# An antibody Fv against a DUF1840 protein

The binder covers a mostly helical surface of its target, a DUF1840 domain-containing protein from Pseudomonadota. One long helical stretch mixes charged and hydrophobic side chains, and a second segment near the C-terminus lies alongside it.

Target sequence: MLITFRCKAYANITMFGDVGLQMLKLMGHSETVPGAILANDVPQALEQLKAAVEVEKRKAANAEPENDSDEDAEPAISVNHRALPLIELLSAAVKEKCDVMWEST

Starting antibody: VH: QVQLVQSGAEVKKPGASVKVSCKASGYTFTDSFMNWVRQAPGQGLEWMGDILLGEGLTQYDKKFQGRVTMTRDTSISTAYMELSRLRSDDTAVYYCARPVGYYYDFFGELVWGQGTTVTVSS VL: DIQMTQSPSFLSASVGDRVTITCRASQGISFDLAWYQQKPEKAPKRLIYAASFLDSGVPSRFSGSGSGTEFTLTISSLQPEDFATYYCQQHSDGTWTFGQGTKLEIK

Backbone model:
């Protein structure tokens, strides 16, 4: 399953479904698909996503052990890398004061 | 009602240390950052650093690196800021400040402590 | 490091005046800017977040605008209770940087 985020001010962002649900959680939203965030609520969603990225940056700066050597551990794909395109979409939505929507594709 | 209540005023001599406490009530303590900001008399606001209250992970402004230590005690919902090797120009009001609520659910309102006056005099 | 520069540092105005305070960032910070009001012997109070969004309970005479490196706080009709010091604050890089402040006096 894929999840596509869109707003009038930016290009669509498509993610694998599990990644998209993680992004919704980090934005402080329910993991409901499809869904929307109204323009006036987008800044708070964006700030929550940015805060989650900051937490991960701080954890990485304080950690020396590598998790990529664990046998059955999921790949340690940076929240920063996955969140960056969505942060740009939400930022554009804040600037243009438009709603953000998502759906399965 | 979220409140941040700080410890009382301190008078210190140069070279001493001061530890300011900030007790939170009304919200889950461990779900946010605690920021520390100071203000010298007649001067502007100066960010000192923050601590992630759940994990205890800290970040300090370069100006205070090596002299400041931020900690917390989750069992009593209290954050601490300790500044060592005090100088007269450390005389200031010290504030704690944090977002209201669970840090993944809400970043709207910001709550400040009442401030703690630290006077460093020879 | 990101530096924040406010202008003017000091402003005198009359009740009913339109007041504008500017804040410039040394590098792009998008809209990651807040405006604070501080009255004597009180903690700062946030007025504006995300450059242009009013905090709850803030009077509509306050407005914010700008993005990137230049931002403004406007008070459309100055009231006696607006007599305070105003600060901008960025959080674009995960740290907080305040402007030096603008002291607003009536008259």
């Amino acid at each position: 399953m894929l999840i596509t985020f869109r707003c009038k001010a930016y290009a669509n962002i498509t993610m694998f479904g599990d990644v998209g649900l993680q992004m919704l959680k980090l934005m402080g939203h329910s993991e409901t698909v499809p869904g929307a965030i109204l323009a006036n609520d987008v800044p708070q969603a964006l700030e929550q996503l940015k805060a989650a990225v900051e937490v991960e940056k701080r954890k990485a700066a304080n950690a020396e052990p590598e998790n990529d050597s664990d046998e059955d551990a999921e790949p340690a794909i940076s929240v920063n890398h996955r969140a960056l395109p969505l942060i740009e979409l939400l930022s554009a939505a804040v600037k243009e004061k438009c709603d953000v929507m998502w759906e399965s594709t | 009602q979220v409140q941040l209540v700080q410890s009382g005023a301190e008078v210190k001599k140069p070279g001493a240390s001061v530890k300011v406490s900030c007790k939170a009530s009304g919200y889950t303590f461990t779900d946010s950052f605690m920021n520390w900001v100071r203000q010298a008399p007649g001067q502007g606001l100066e960010w000192m650093g923050d601590i992630l209250l759940g994990e205890g992970l800290t970040q300090y402004d370069k100006k205070f690196q090596g002299r400041v230590t931020m900690t917390r005690d989750t069992s009593i919902s209290t954050a601490y800021m300790e500044l060592s090797r005090l100088r007269s120009d450390d005389t200031a009001v010290y504030y704690c400040a944090r977002p209201v609520g669970y840090y993944y659910d809400f970043f709207g309102e910001l709550v400040w402590g009442q401030g703690t006056t630290v006077t460093v005099s020879s | 490091d990101i530096q924040m520069t406010q202008s003017p540092s000091f402003l005198s105005a009359s009740v009913g005046d339109r007041v504008t305070i500017t804040c410039r960032a040394s590098q792009g910070i998008s809209f990651d800017l807040a405006w604070y009001q501080q009255k004597p012997e009180k903690a700062p109070k946030r007025l504006i977040y995300a450059a242009s969004f009013l905090d709850s309970g803030v009077p509509s005479r306050f407005s914010g605008s700008g993005s990137g490196t230049e931002f403004t706080l406007t008070i459309s009709s100055l009231q006696p209770e607006d007599f305070a010091t105003y600060y901008c604050q960025q959080h674009s890089d995960g740290t907080w940087t305040f402007g030096q402040g603008t002291k607003l006096e009536i008259k």

All structures and outcomes here are computed, not measured. HC and LC mark the antibody's heavy and light chains, and residues without a chain label belong to the target. Numbering runs sequentially along each chain instead of following an antibody scheme. Each mutant is built on and compared with the current lead, initially the starting antibody.

## The light-chain side of the interface

LC D32, in CDR-L1, forms a salt bridge with K50 but also lies near the like-charged E47. Is the LC D32->Q mutant expected to keep, gain or lose binding?

It is likely to lose binding, and is set aside. No reliable bound structure emerges, but the salt bridge probably matters more than relief from repulsion.

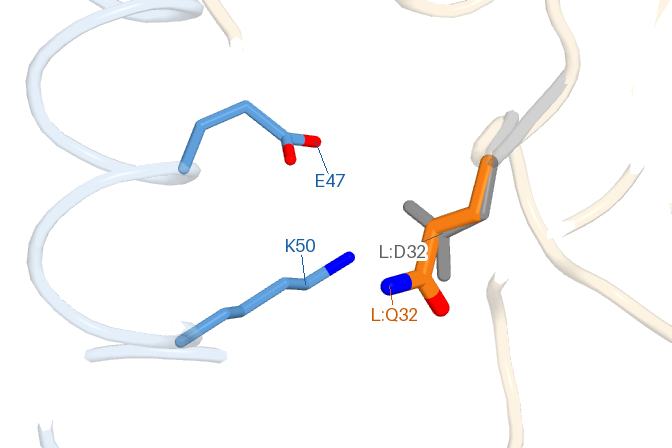
LC D32->Q overlaid on the lead's pose, with the old side chain gray, the new one orange, and target E47 and K50 blue. Here and below, any dashes link polar atoms that lie close in one sampled model; the text goes by what most predictions agree on, which may be fewer bonds.

HC D50 pairs with R58, HC Y104 grazes G28 and Q48, and LC D32 pairs with K50. Would HC D50->N, HC Y104->N and LC D32->L together change binding?

Yes, predicted binding is far weaker, with no dependable pose. Removing two salt bridges is a plausible cause, though the three effects cannot be separated.

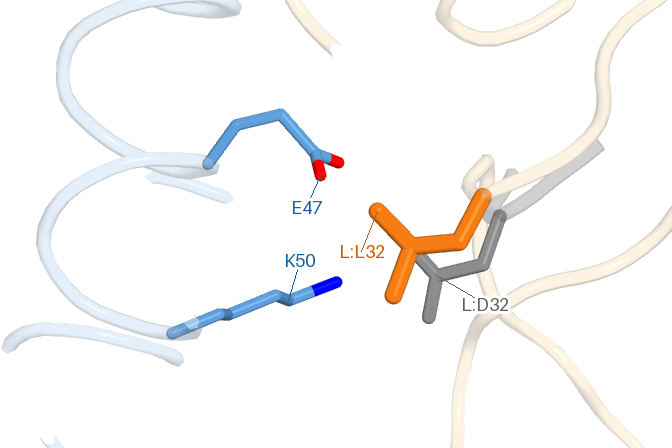
LC D32->L overlaid on the lead's pose, near target E47 and K50.

LC D32->I alone replaces the acid beside E47 and K50 with a branched hydrocarbon. Is predicted binding stronger or weaker?

Much weaker, and the antibody cannot be placed with confidence. Isoleucine offers these charged neighbours no hydrogen bonds, which may explain why it fares worse than glutamine.

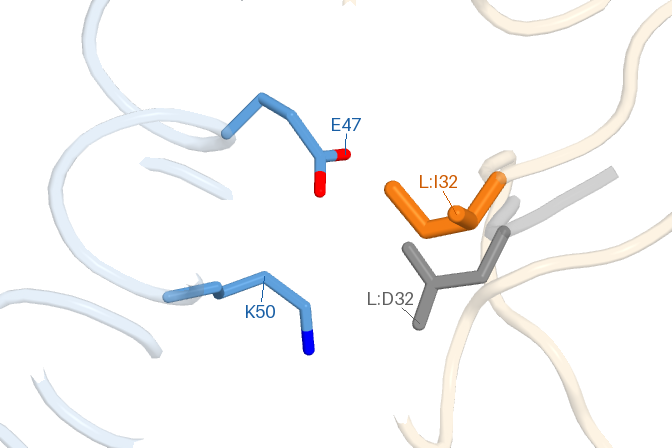
LC D32->I beside target E47 and K50.

LC F53, in CDR-L2, rests against P43, V94 and K97. Should LC F53->H keep, gain or lose binding?

It is predicted to lose binding, and its contacts are uncertain. The smaller, more polar histidine ring probably suits the nonpolar proline and valine less well.

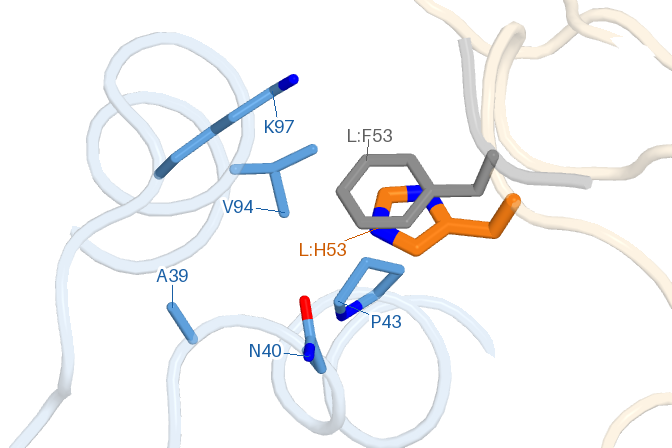
LC F53->H among target N40, P43, V94 and K97.

HC Y104->F removes a hydroxyl from a residue skimming G28 and Q48, while LC D32->K reverses the charge facing E47 and K50. Would this mutant bind differently from the current lead?

Yes, it is expected to bind more weakly, and no trustworthy pose results. Any attraction between the new lysine and E47 seems insufficient to replace the K50 bridge, although the HC mutation may also contribute.

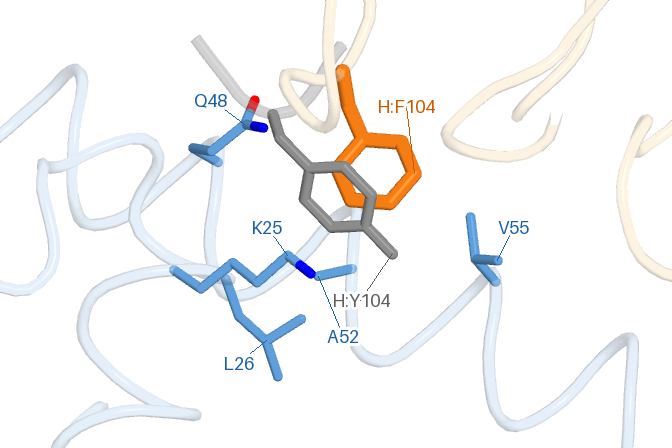
HC Y104->F with target K25, L26, Q48, A52 and V55.

## Around target R58 and the CDR-L1 patch

HC D50 bridges to R58, HC G108 brushes Q44, and LC F31 nestles against L46, S91, V94 and K95. With HC D50->E, HC G108->Y and LC F31->H, is predicted binding stronger or weaker?

Far weaker, without a credible bound structure. The longer acid could misalign the bridge, tyrosine could crowd the loop, or histidine could pack poorly; none can be singled out.

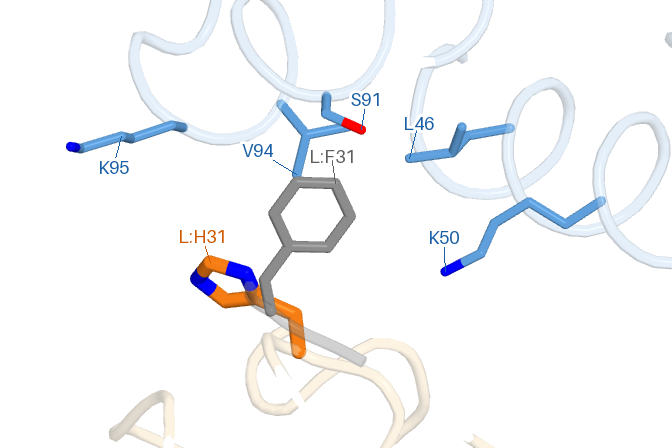
LC F31->H among target L46, S91, V94 and K95.

HC T58, in CDR-H2, makes only glancing contact with target R58. Is HC T58->Q likely to keep, gain or lose binding?

It is predicted to keep it, and the current lead stands. Glutamine also just skims the arginine, suggesting that neither side chain contributes much directly.

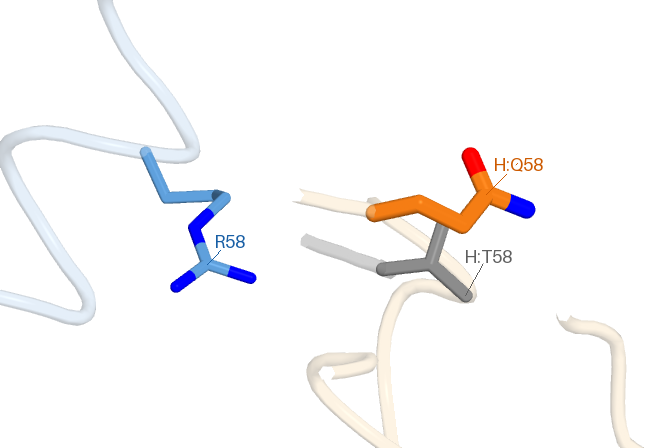
HC T58->Q beside target R58.

HC L57 lies against R58, K59 and N62, with a backbone hydrogen bond to R58, and HC F106 leans on Q44. Would HC L57->D with HC F106->N alter binding?

Yes, modelled binding is weaker and the pose is uncertain. Both mutations trade hydrophobic surface for short polar groups, so lost packing may outweigh any attraction to R58 and K59.

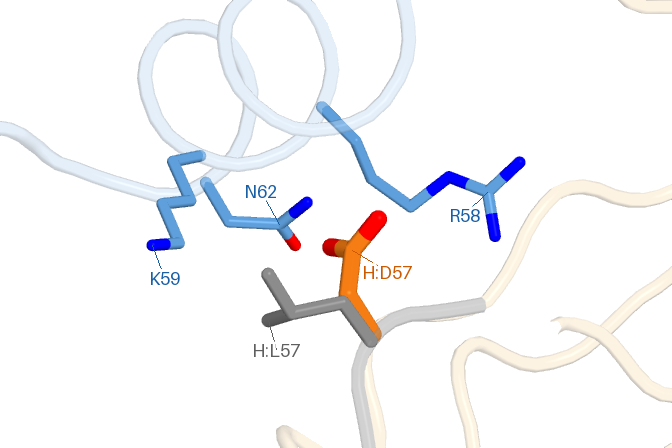
HC L57->D overlaid on the lead's pose, near target R58, K59 and N62.

HC L57->E replaces the leucine against R58, K59 and N62; LC F31->K replaces the ring against L46, S91, V94 and K95; and LC D32->Y replaces the partner of K50. Is predicted binding stronger or weaker?

Much weaker, with no reliable placement. The loss of two hydrophobic side chains and a salt bridge probably adds up. The starting antibody remains the current lead.

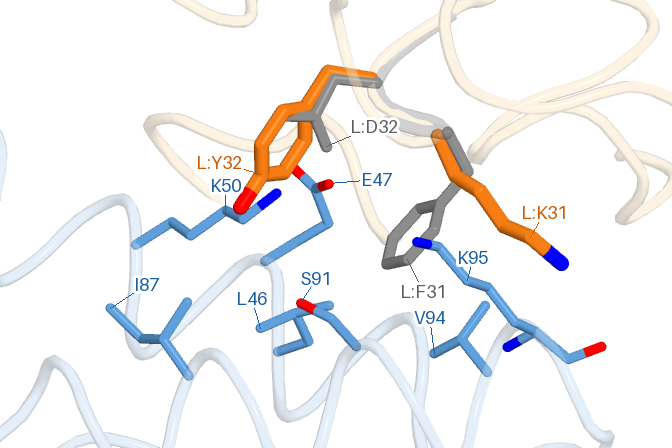
LC D32->Y and LC F31->K overlaid on the lead's pose, near target L46, E47, K50, V94 and K95.

## The CDR3 loops

LC G94, in CDR-L3, scarcely reaches E54. Is LC G94->S expected to keep, gain or lose binding?

It is expected to gain binding, and becomes the current lead. Serine sits against E54 and hydrogen-bonds to it. Giving this carboxylate a small donor, where glycine has no side chain, is the likely benefit.

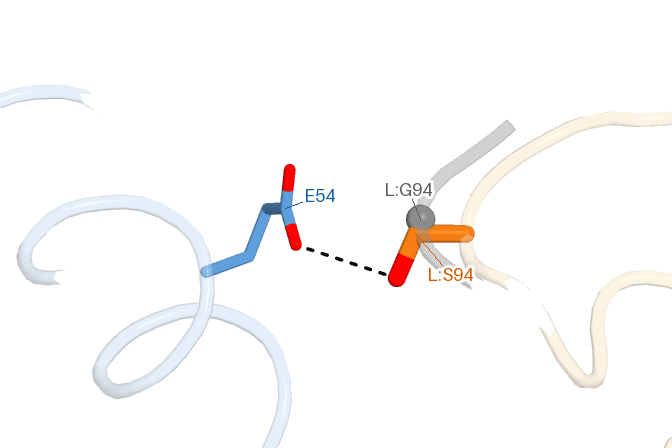
LC G94->S beside target E54.

In CDR-H3, HC Y102 lightly touches Q48 and HC G108 brushes Q44. Would HC Y102->R with HC G108->A make a difference to binding?

Yes, computed binding weakens, so both are dropped. Neither new residue holds a steady target contact. HC Y103 gains V55, but LC Y49 loses P43 and LC F53 loses K97, suggesting that changes in this loop spread to the light chain.

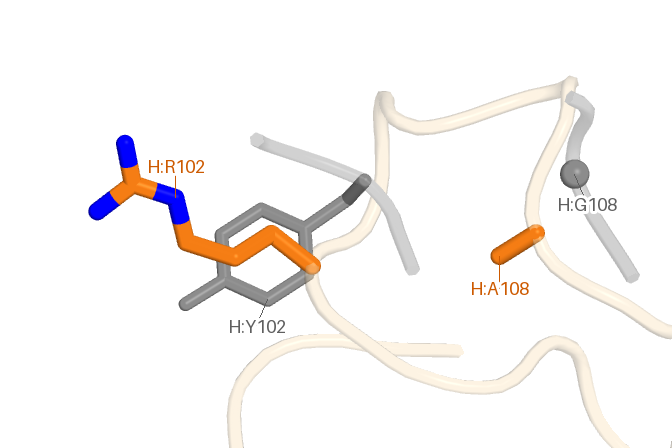
HC Y102->R and HC G108->A, with the lead overlaid on the mutant's pose and no target residue near enough to draw.

HC T58 skims target R58, while HC F107 now rests on Q44 and makes a backbone hydrogen bond to it. With HC T58->P and HC F107->Y, is predicted binding stronger or weaker?

Stronger, and both join the current lead. Tyrosine keeps the Q44 interactions and adds packing against P43, while proline still only grazes R58. Either the added packing or a stiffer CDR-H2 could be responsible.

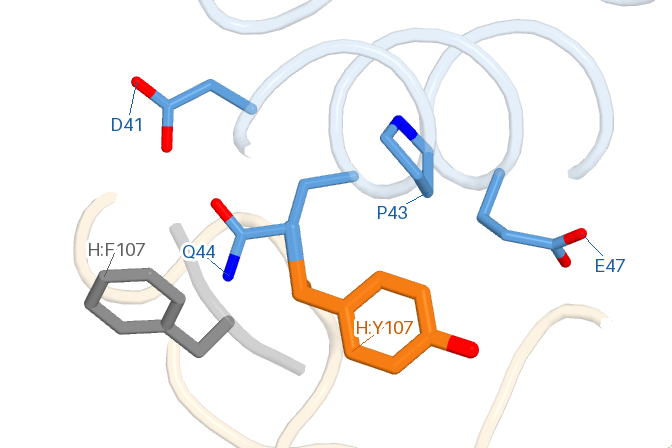
HC F107->Y near target D41, P43, Q44 and E47.

HC F33, in CDR-H1, covers E54, V55 and R58, while LC S94 only brushes E54 in this lead's model. Should HC F33->Y with LC S94->K keep, gain or lose binding?

It is predicted to lose binding, and is discarded. Lysine bridges to E47 and lies against E54, but approaches the like-charged K50. Tyrosine holds no steady contact, though HC L52 picks up R58. Lost ring packing, repulsion or both may outweigh the new bridge.

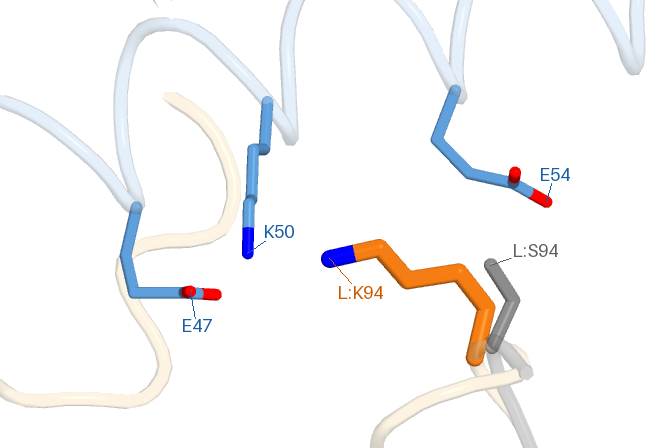
LC S94->K among target E47, K50 and E54.

## Around target V55, Q44 and K97

HC L52 contacts V55, whereas HC V100 and HC L110, in CDR-H3, have no consistent target contact. Would HC L52->I, HC V100->I and HC L110->I change binding?

Yes, predicted binding is stronger, and all three carry forward. HC I52 meets both V55 and R58, HC I100 grazes Q44, E47 and Q48, and HC I110 remains without a steady partner. Meanwhile HC F33 loses R58, and HC E55 loses its salt bridge to K59. A better overall fit is plausible, but the contacts do not clearly explain the gain.

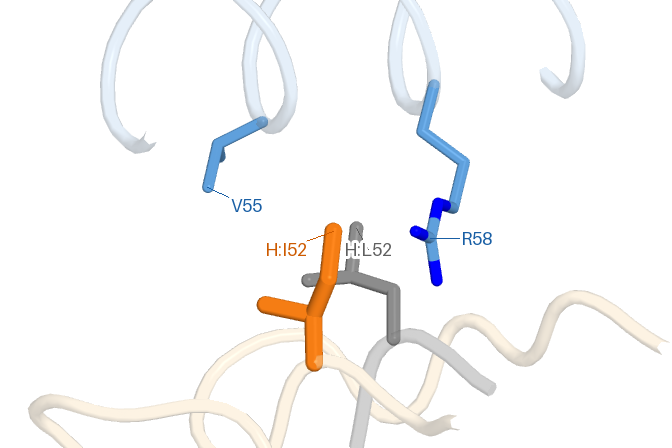
HC L52->I beside target V55 and R58.

HC L57 lies along R58, K59 and N62, and HC Y107 rests on Q44. With HC L57->Y and HC Y107->R, is predicted binding stronger or weaker?

Neither; it is about equal, so the current lead stays. Tyrosine preserves leucine's contacts, including the backbone hydrogen bond to R58. Arginine makes a backbone hydrogen bond to Q44, and HC F33 regains R58. Both sites may tolerate other large side chains.

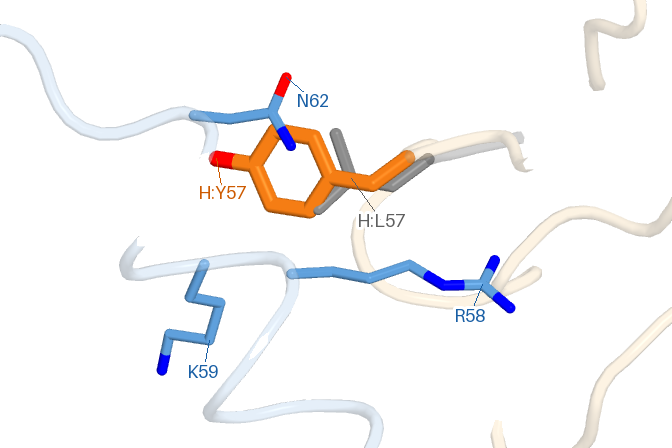
HC L57->Y against target R58, K59 and N62.

HC Y102 skims Q48, HC Y107 rests on Q44, and LC F31 covers L46, S91, V94 and K95. Is a mutant with HC Y102->L, HC Y107->F and LC F31->R expected to keep, gain or lose binding?

A large loss is expected, and it is set aside. Leucine has no steady contact, phenylalanine hardly reaches Q44, and arginine retains only K95. LC S52 also loses a hydrogen bond to K97. Uncovering the hydrophobic L46 and V94 probably contributes, though that effect is not isolated.

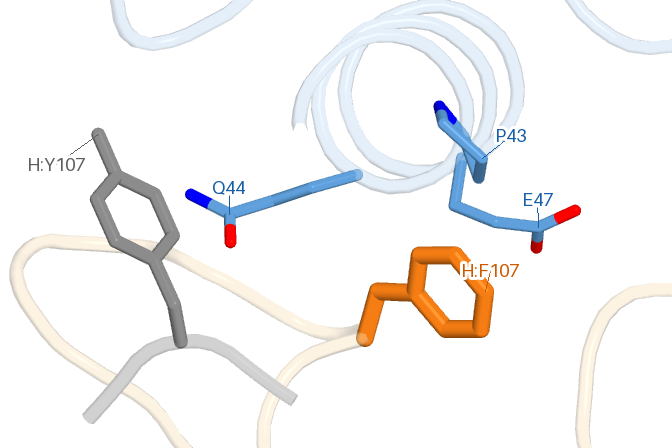
HC Y107->F near target P43, Q44 and E47, with the lead overlaid on the mutant's pose.

HC F33 sits on A51, E54 and V55, and LC S52 hydrogen-bonds to K97. Would HC F33->K with LC S52->Y bind differently from the current lead?

Yes, it is predicted to bind far more weakly, and neither mutation is kept. Lysine lies near the positive R58, tyrosine leans on K95, and the antibody shifts. HC E55 moves from K59 to V55, HC L57 loses K59 and N62, and HC Y103 meets Q44 and E47. Repulsion, lost packing and the missing hydrogen bond may all play a part.

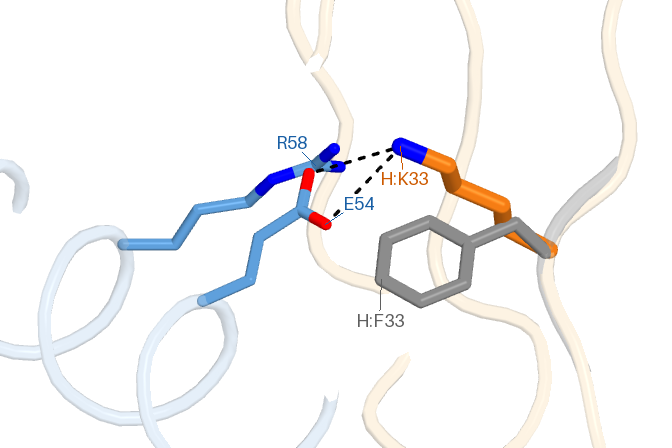
HC F33->K near target E54 and R58, with the lead overlaid on the mutant's pose.

## The whole interface

The best design carries LC G94->S with HC L52->I, HC T58->P, HC V100->I, HC F107->Y and HC L110->I. It is predicted to bind far better than the starting antibody, with a confidently modelled interface.

Final antibody: VH: QVQLVQSGAEVKKPGASVKVSCKASGYTFTDSFMNWVRQAPGQGLEWMGDIILGEGLPQYDKKFQGRVTMTRDTSISTAYMELSRLRSDDTAVYYCARPIGYYYDFYGEIVWGQGTTVTVSS VL: DIQMTQSPSFLSASVGDRVTITCRASQGISFDLAWYQQKPEKAPKRLIYAASFLDSGVPSRFSGSGSGTEFTLTISSLQPEDFATYYCQQHSDSTWTFGQGTKLEIK

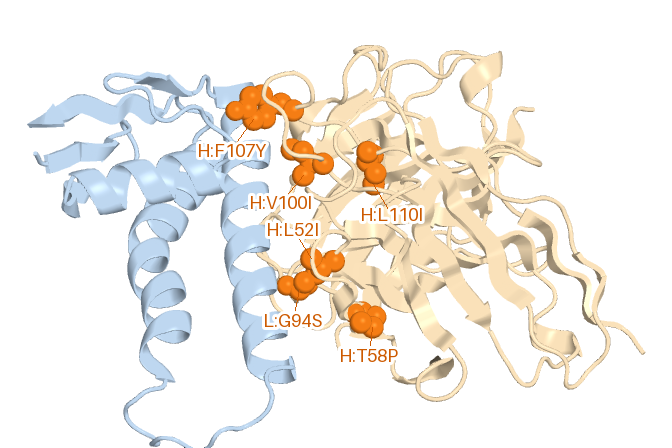
The final complex, with the target pale blue, the antibody pale orange and the mutated side chains as orange spheres.

The predictions favor aspartate at LC 32 facing K50, phenylalanine at LC 53 against P43 and V94, and a small hydrogen-bond donor, serine, at LC 94 beside E54. Single mutations support each of these.

Evidence from combined mutations is less direct. It favors phenylalanine at LC 31 over L46 and V94 and at HC 33 over V55, with aspartate at HC 50 to pair with R58. It also favors a large packing residue at HC 57, proline at HC 58 together with tyrosine at HC 107, and isoleucines at HC 52, 100 and 110 as a set.

The predictions argue against removing the acids that pair with K50 and R58, especially for a hydrophobic residue at LC 32, and against replacing the rings at LC 31, LC 53 and HC 33 with charged or more polar side chains.